Target sequence (a bacterial DUF5619 domain-containing protein): METCVPLRRDMLVNPVDIRVDDPSLDFAAAKKIADEAARRISPDATLLAWFDRKEGAFSPVWGCSGRAKPSWLVYAESRGGNIVIDINDEAYVFVYLG

Starting binder sequence (a 123-residue VHH nanobody): QVQLQESGGGLVQPGGSLRLSCAASGDNFVDFSHGWYRQAPGHQRELVAVKFSDSVELYTESVKGRFTISRDNARKMVYLQMNSLKPEDTAVYYCNALRREPRLGLTVEYDYWGQGTQVTVSS

Folding the sequences together gives this model.
Amino acid sequence: METCVPLRRDMLVNPVDIRVDDPSLDFAAAKKIADEAARRISPDATLLAWFDRKEGAFSPVWGCSGRAKPSWLVYAESRGGNIVIDINDEAYVFVYLG
Amino acid sequence: QVQLQESGGGLVQPGGSLRLSCAASGDNFVDFSHGWYRQAPGHQRELVAVKFSDSVELYTESVKGRFTISRDNARKMVYLQMNSLKPEDTAVYYCNALRREPRLGLTVEYDYWGQGTQVTVSS
């Protein structure tokens, strides 16, 4: 029986760090901020994957197959994801193709 | 219409500090997010830091912990405090102001740039 690999910062490649000083931050607000940041790096940035630690939610949803990284992160990297937005020390992570 | 003017660049030794300033003209200063970009010769312009609001700011990995972006809304000033400077920080630094607003199912983008200020870090 395998469990999902929890996200660690050292799994992220060249993350762009965002600090949001707002204790009421939710996914919708985090995504809006991440989208803005990604477009400042690449105007054509396309969202590939995301992670929400508070809700324990992520996309895309694949099974946990004993991989060294979370399945959503493996997916994003396999699709060429090259923009990693890290909000509040992995509270929210967004990966874009830019 | 917004005009941006950077100042505060110069020559500094490694480990030194500089504070860049960007004076903004025009209306709606607080409606813009403000960023600093830099460009070294032979390289693409790269993002350094962004002040999205008084409570939201972004730093790239190479400057995190060394640079601090801030702004003074009353004076329409944007600042970049650069500490622990390294030779790889040598570049022309540009102030940027960006505002997006929806219009009839489209998004209009207002994107303004300053002329740049040279920062040189040499041993």

The site combined a target strand running from V16 to V20, the loop residue D21 just past it, and a helix carrying I33, E36, A37, R40 and I41. In the starting model, the binder's CDR2 lay along the strand, while CDR1, CDR3 and part of the framework faced the helix. Numbering runs sequentially along each chain and follows no antibody scheme. All structures and binding outcomes here are predictions, with no measured affinities behind them. Each step was made on, and compared with, the current lead, initially the starting design.

The first step was F52V/R100D. In CDR2, F52 had rested against target E36, A37 and R40, and in CDR3, R100 had touched the like-charged target R39. The pair was predicted to be very harmful, and no reliable complex emerged. Valine may have been too short to cover the helix, but this step could not separate the two mutations.

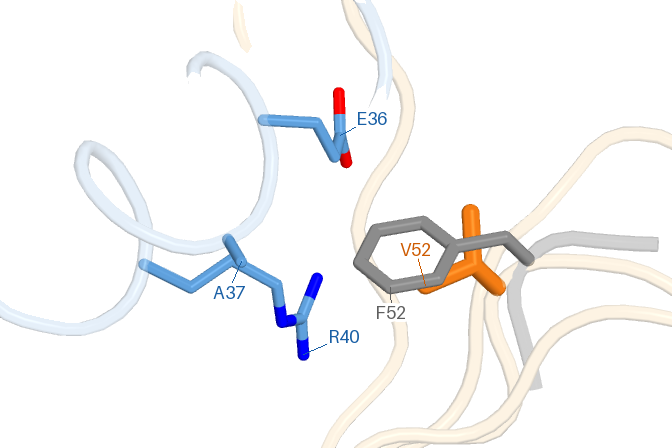
F52V beside target E36, A37 and R40, with the old side chain in gray, the new one in orange and target residues in blue. Throughout, dashed lines are the polar contacts of just the one model drawn; only those that persist from model to model count as bonds in the text.

F52L replaced the same aromatic ring with a flexible aliphatic side chain. It was predicted to be harmless but no real gain, and the lead stayed as it was. Leucine kept only the contact with target E36, which suggested that the ring's packing on A37 and R40 was dispensable.

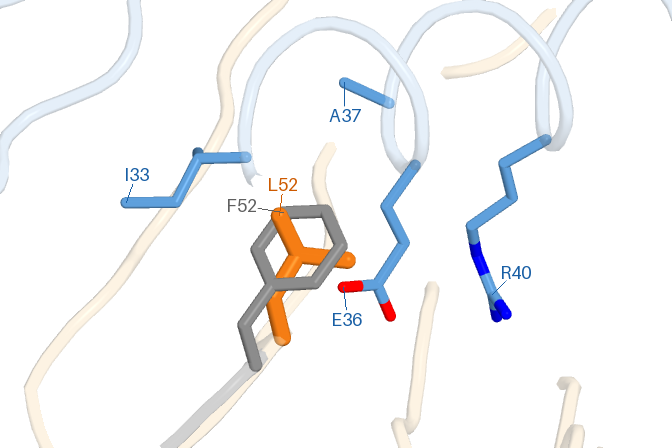
F52L with target I33, E36, A37 and R40.

L98I changed a CDR3 leucine that lay against target R40. The variant underperformed in silico and could not be placed with confidence. Since the two residues are isomers, the likely cause was shape: isoleucine branches at the beta carbon, right beside the backbone.

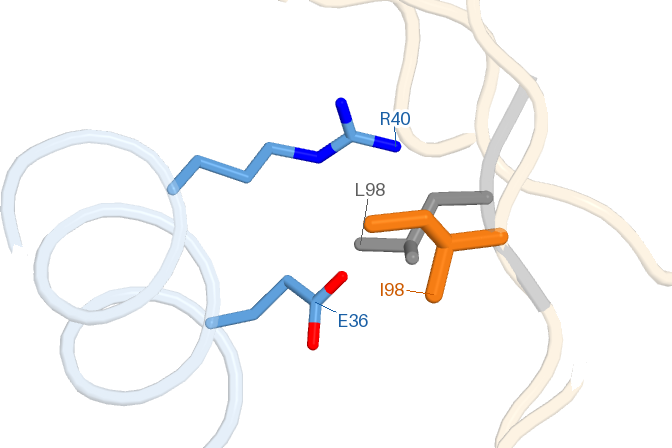
L98I near target E36 and R40.

Next came S33T in CDR1, where the serine had hydrogen-bonded to target R40 through both side chain and backbone. This was expected to be a much weaker binder, with no dependable binding mode. Threonine retains the hydroxyl, so its extra methyl group may have crowded the arginine or turned the hydroxyl away.

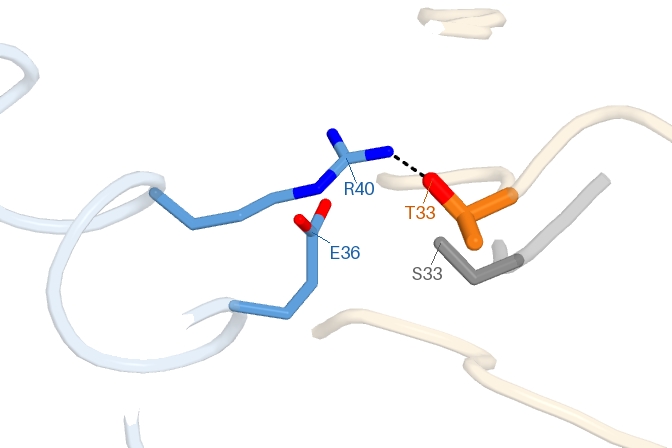
S33T near target E36 and R40.

L58P altered a CDR2 residue that bridged target V16 and I18 on the strand and A37 on the helix. By the score it was far inferior, and its position on the target was uncertain. Proline probably gave up that hydrophobic bridge and also distorted the stretch where binder E57 and Y59 paired with the target backbone.

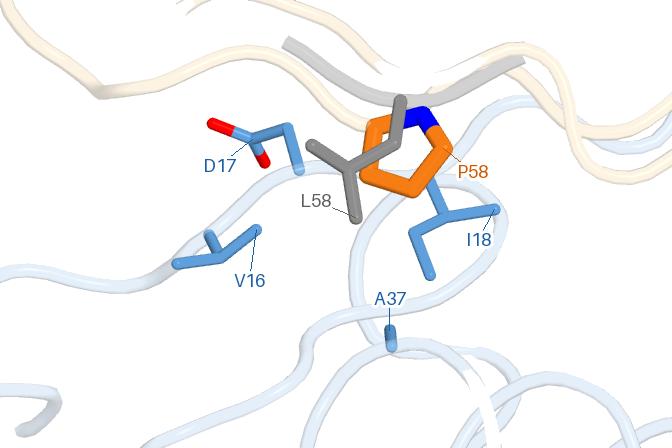
L58P, laid onto the earlier design's pose, with target V16, D17, I18 and A37.

S33R/S55I changed two serines. Binder S33 had bonded to target R40, while S55 in CDR2 had touched target D21 and shared a backbone hydrogen bond with it. The double mutant underperformed badly in silico and yielded no trustworthy complex. A long cation next to R40 was a plausible cause, though the branched isoleucine could also have strained the CDR2 turn.

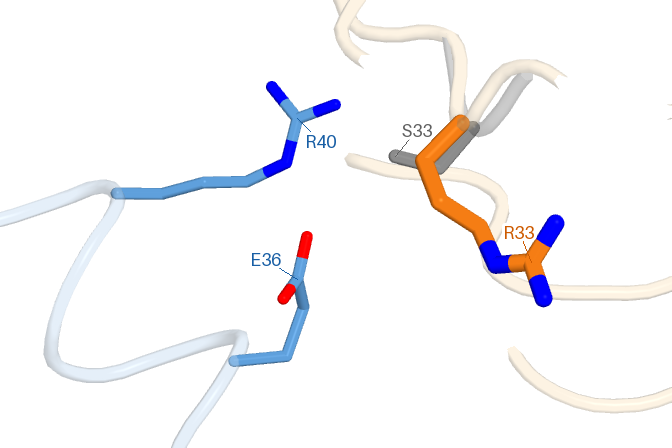
S33R, laid onto the earlier design's pose, with target E36 and R40.

N96T shortened a CDR3 residue that had been another hydrogen-bond partner of target R40. The mutation was predicted to be strongly harmful, leaving the docking unresolved. Threonine may have been unable to put an oxygen where the asparagine amide had held one.

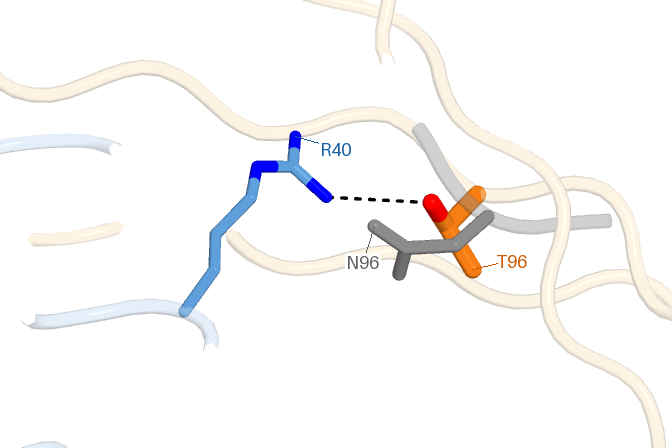
N96T beside target R40.

L58I rearranged the side chain that sat on target V16, I18 and A37. A much weaker binder was expected, and no convincing arrangement of the two proteins was found. Size and hydrophobicity were unchanged, so this patch seemed to require leucine's particular shape.

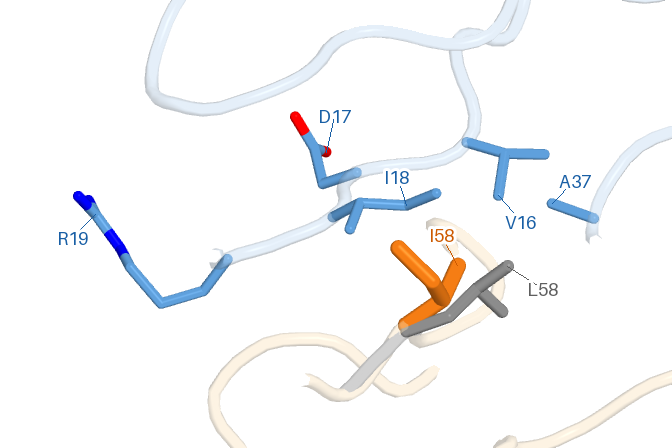
L58I, laid onto the earlier design's pose, with target V16, D17, I18, R19 and A37.

F52K put a positive charge in place of the ring lying on target E36, A37 and R40. It was far inferior by the score and had no reliable pose. Although lysine could in principle pair with E36, repulsion from R40 or partial burial of the charge may have outweighed that.

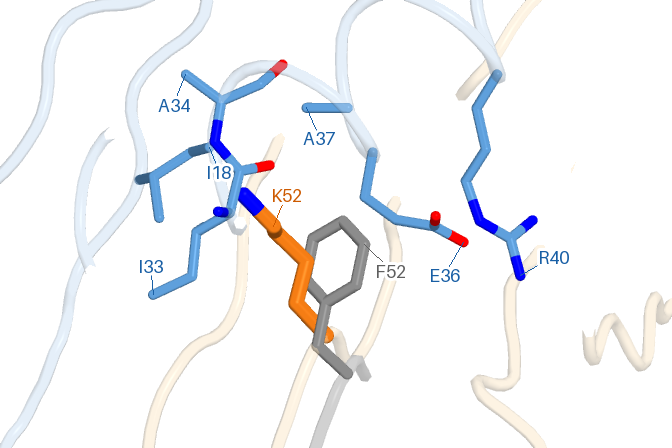
F52K, laid onto the earlier design's pose, with target I18, I33, A34, E36, A37 and R40.

F52Q placed a neutral amide on that same stretch of helix. This variant outperformed the starting design in silico and became the current lead. Glutamine kept the contact with target E36 and added a hydrogen bond to the backbone of A37. Further along, binder framework residue E61 gained a backbone hydrogen bond with target P15. A side chain that could both reach the helix and bond to it apparently suited this partly polar surface.

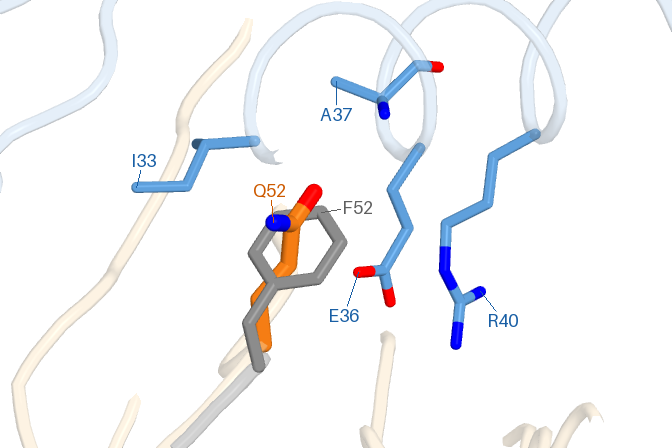
F52Q with target I33, E36, A37 and R40.

On the new lead, S33F swapped the serine that bonded to target R40 for an aromatic ring. It was predicted to be very harmful, and the complex could not be modelled reliably. Together with S33T, this pointed to a position with little room for anything larger than serine.

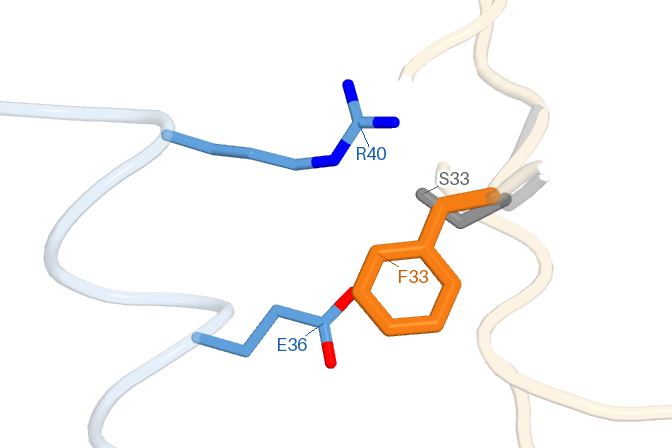
S33F, laid onto the earlier design's pose, with target E36 and R40.

Q52V removed the glutamine that touched target E36 and bonded to the A37 backbone. The result was expected to bind far more weakly, and it found no well-defined place on the target. Losing the hydrogen bond was unlikely to be the whole reason, since phenylalanine and leucine had managed without it. Valine was probably too short or too branched, which could also account for the result of F52V/R100D.

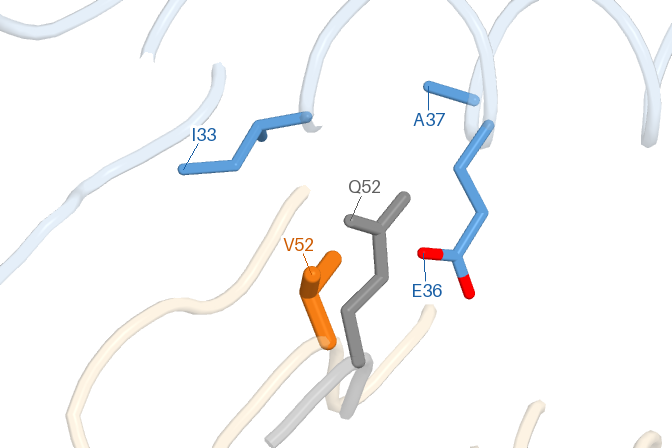
Q52V, laid onto the earlier design's pose, with target I33, E36 and A37.

S55A/E57D trimmed two CDR2 residues whose backbones had paired with target D21 and R19, respectively. The variant fell far below the lead by the score, without a credible pose. Neither mutation removes the backbone groups involved, so the contacts offered no direct explanation. Aspartate's poor fit to strand conformations, or the loss of a serine hydroxyl supporting the turn, might have been responsible.

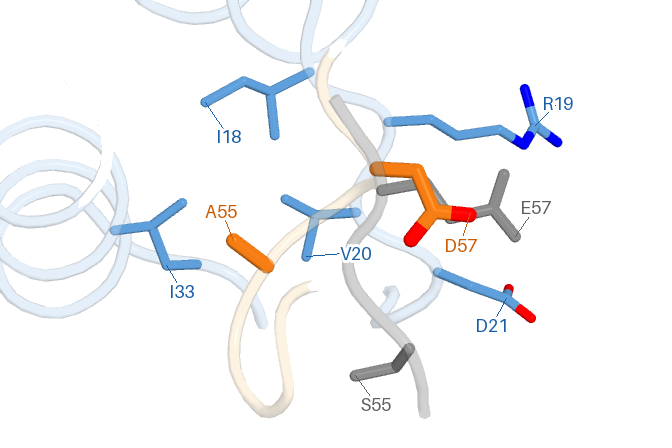
S55A/E57D, laid onto the earlier design's pose, with target I18, R19, V20, D21 and I33.

V56E introduced an acid where CDR2 had nestled against target V20 and I33. It underperformed severely in silico, and its docking was uncertain. Both target side chains are hydrophobic, so a carboxylate there would probably have lost its water without finding a partner.

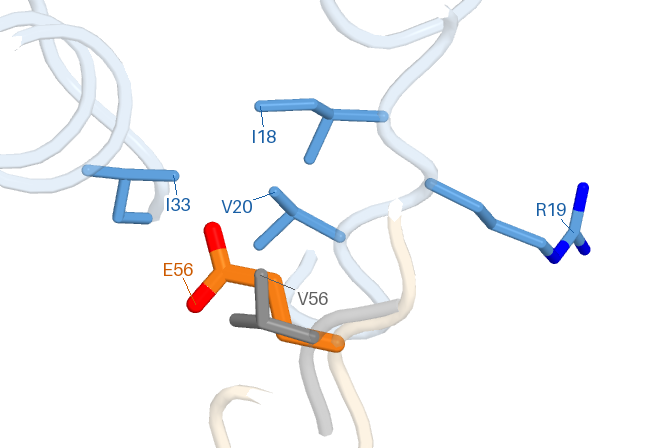
V56E, laid onto the earlier design's pose, with target I18, R19, V20 and I33.

E57T/R100D followed. Binder E57 had paired with the backbone of target R19, and binder R100 had sat close to the positive charge of target R39. The combination was predicted to be helpful and was carried forward with Q52. T57 kept the backbone pairing, whereas D100 made hardly any contact with R39. Binder S33 also gained a hydrogen bond to target E36 and lost its backbone bond to R40. Threonine's preference for strands and the relief of charge repulsion were both plausible reasons, but neither mutation was tested alone.

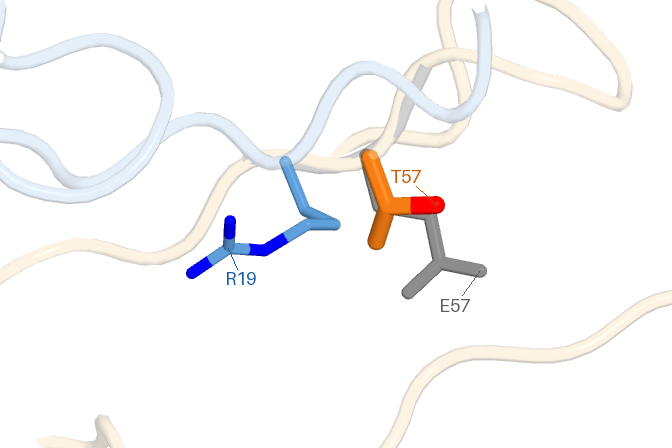
E57T beside target R19.

S55Q/L58D changed the serine next to target D21 and the leucine on target V16, I18 and A37. This was expected to be a far weaker binder than the current lead, and no reliable complex was obtained. Placing a charge on the hydrophobic patch was the more obvious suspect, although the glutamine may have contributed.

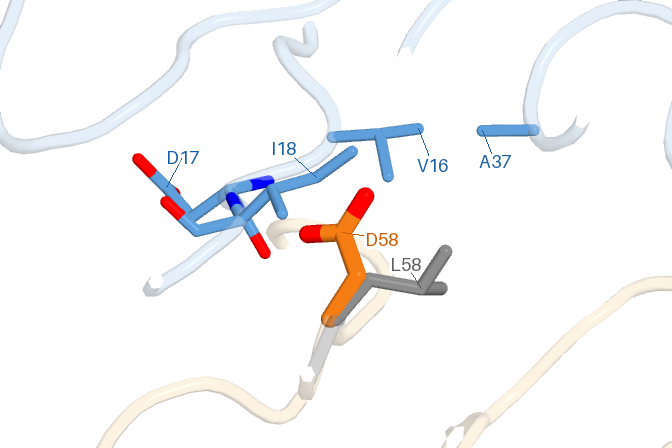
L58D, laid onto the earlier design's pose, with target V16, D17, I18 and A37.

L98D made an acid of the CDR3 leucine that lay against target R40. It was superior by the score and joined Q52, T57 and D100 in the lead. D98 formed a salt bridge with R40, and binder Q52 now touched and hydrogen-bonded to that arginine as well. These gains apparently outweighed the nearby negative charge of target E36. Unlike isoleucine, aspartate also keeps leucine's unbranched beta carbon.

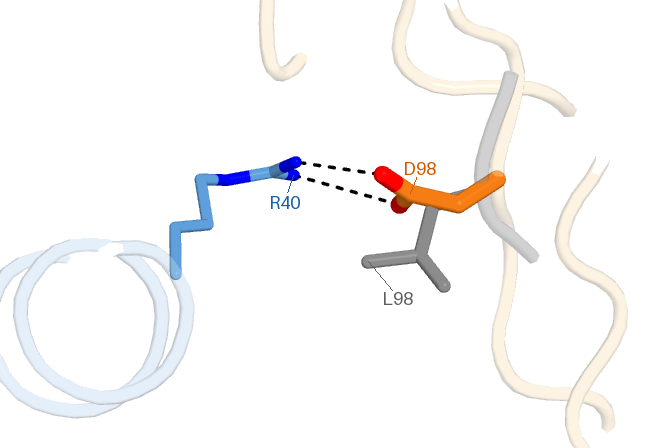
L98D beside target R40.

Q52F/D98E restored the ring at one position and lengthened the acid at the other. Q52 had touched target E36 and R40 and bonded to R40 and the A37 backbone, while D98 had held the salt bridge to R40. The variant underperformed in silico and was dropped. F52 again lay on E36, A37 and R40, and E98 formed salt bridges to both R39 and R40 while remaining near E36. However, the glutamine's hydrogen bonds were gone, binder S33 and L47 lost their hydrogen bond and packing with R40, respectively, and binder D100 came close to E36. The extra salt bridge seemingly did not make up for these changes, though the cost could not be assigned to either mutation.

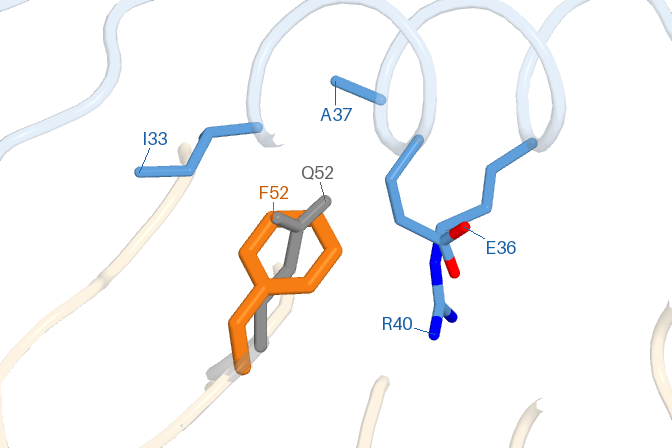
Q52F with target I33, E36, A37 and R40.

L58Y put a larger, aromatic residue on target V16, I18 and A37. It was predicted to be very harmful. Tyrosine kept those contacts and even hydrogen-bonded to target R40, but the binder lost the backbone pairing of Y59 with target D17, the bond from Q52 to the A37 backbone, and the packing of L47 on R40. Binder K64 also moved near the like-charged target R19. The ring appeared to wedge the surrounding interface out of position.

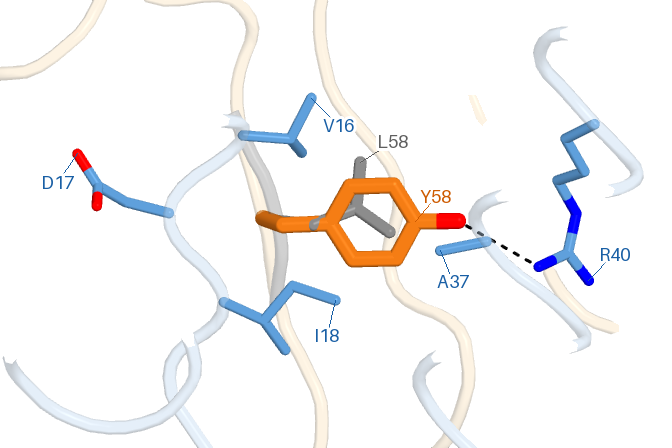
L58Y with target V16, D17, I18, A37 and R40.

The best design overall was F52Q/E57T/L98D/R100D. It had a confidently modelled interface and was expected to be a much stronger binder than the starting nanobody.

Final sequence: QVQLQESGGGLVQPGGSLRLSCAASGDNFVDFSHGWYRQAPGHQRELVAVKQSDSVTLYTESVKGRFTISRDNARKMVYLQMNSLKPEDTAVYYCNADRDEPRLGLTVEYDYWGQGTQVTVSS

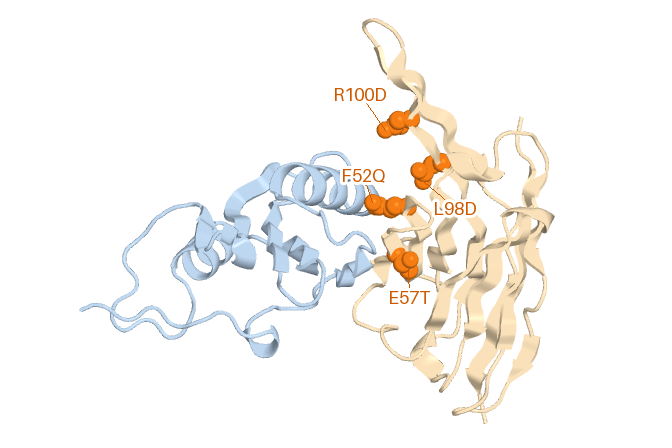
The final complex, with the target in pale blue, the binder in pale orange and the side chains that differ from the start as orange spheres.

The predictions favored a binder that ran along the target strand while surrounding target R40 with well-fitted, mostly polar partners. Along the strand, binder S55, T57 and Y59 made backbone hydrogen bonds to target D21, R19 and D17. Between them, binder V56 covered target V20 and I33, and L58 covered target V16, I18 and A37. Position 56 appeared to need a hydrophobic side chain, and position 58 leucine specifically, since even isoleucine and tyrosine fared much worse. Binder framework residues E61 and K64 added salt bridges to target R9 and D17, respectively, but were never varied.

Around target R40, the models favored a small serine at binder position 33, a neutral glutamine long enough to reach the helix at 52, and an aspartate at 98, with binder L47 and V50 providing packing. Asparagine was preferred to threonine at 96, although its bond to R40 did not appear in the final model. Threonine at 57 and aspartate at 100 were supported only as a pair. The predictions argued against positive charge near R40, acids on the hydrophobic patches, extra bulk at 33 or 58, proline in the paired strand, and beta-branched replacements at 33, 52, 58, 96 and 98. An added hydrogen bond or salt bridge was not favored when it came at the expense of the contacts around it.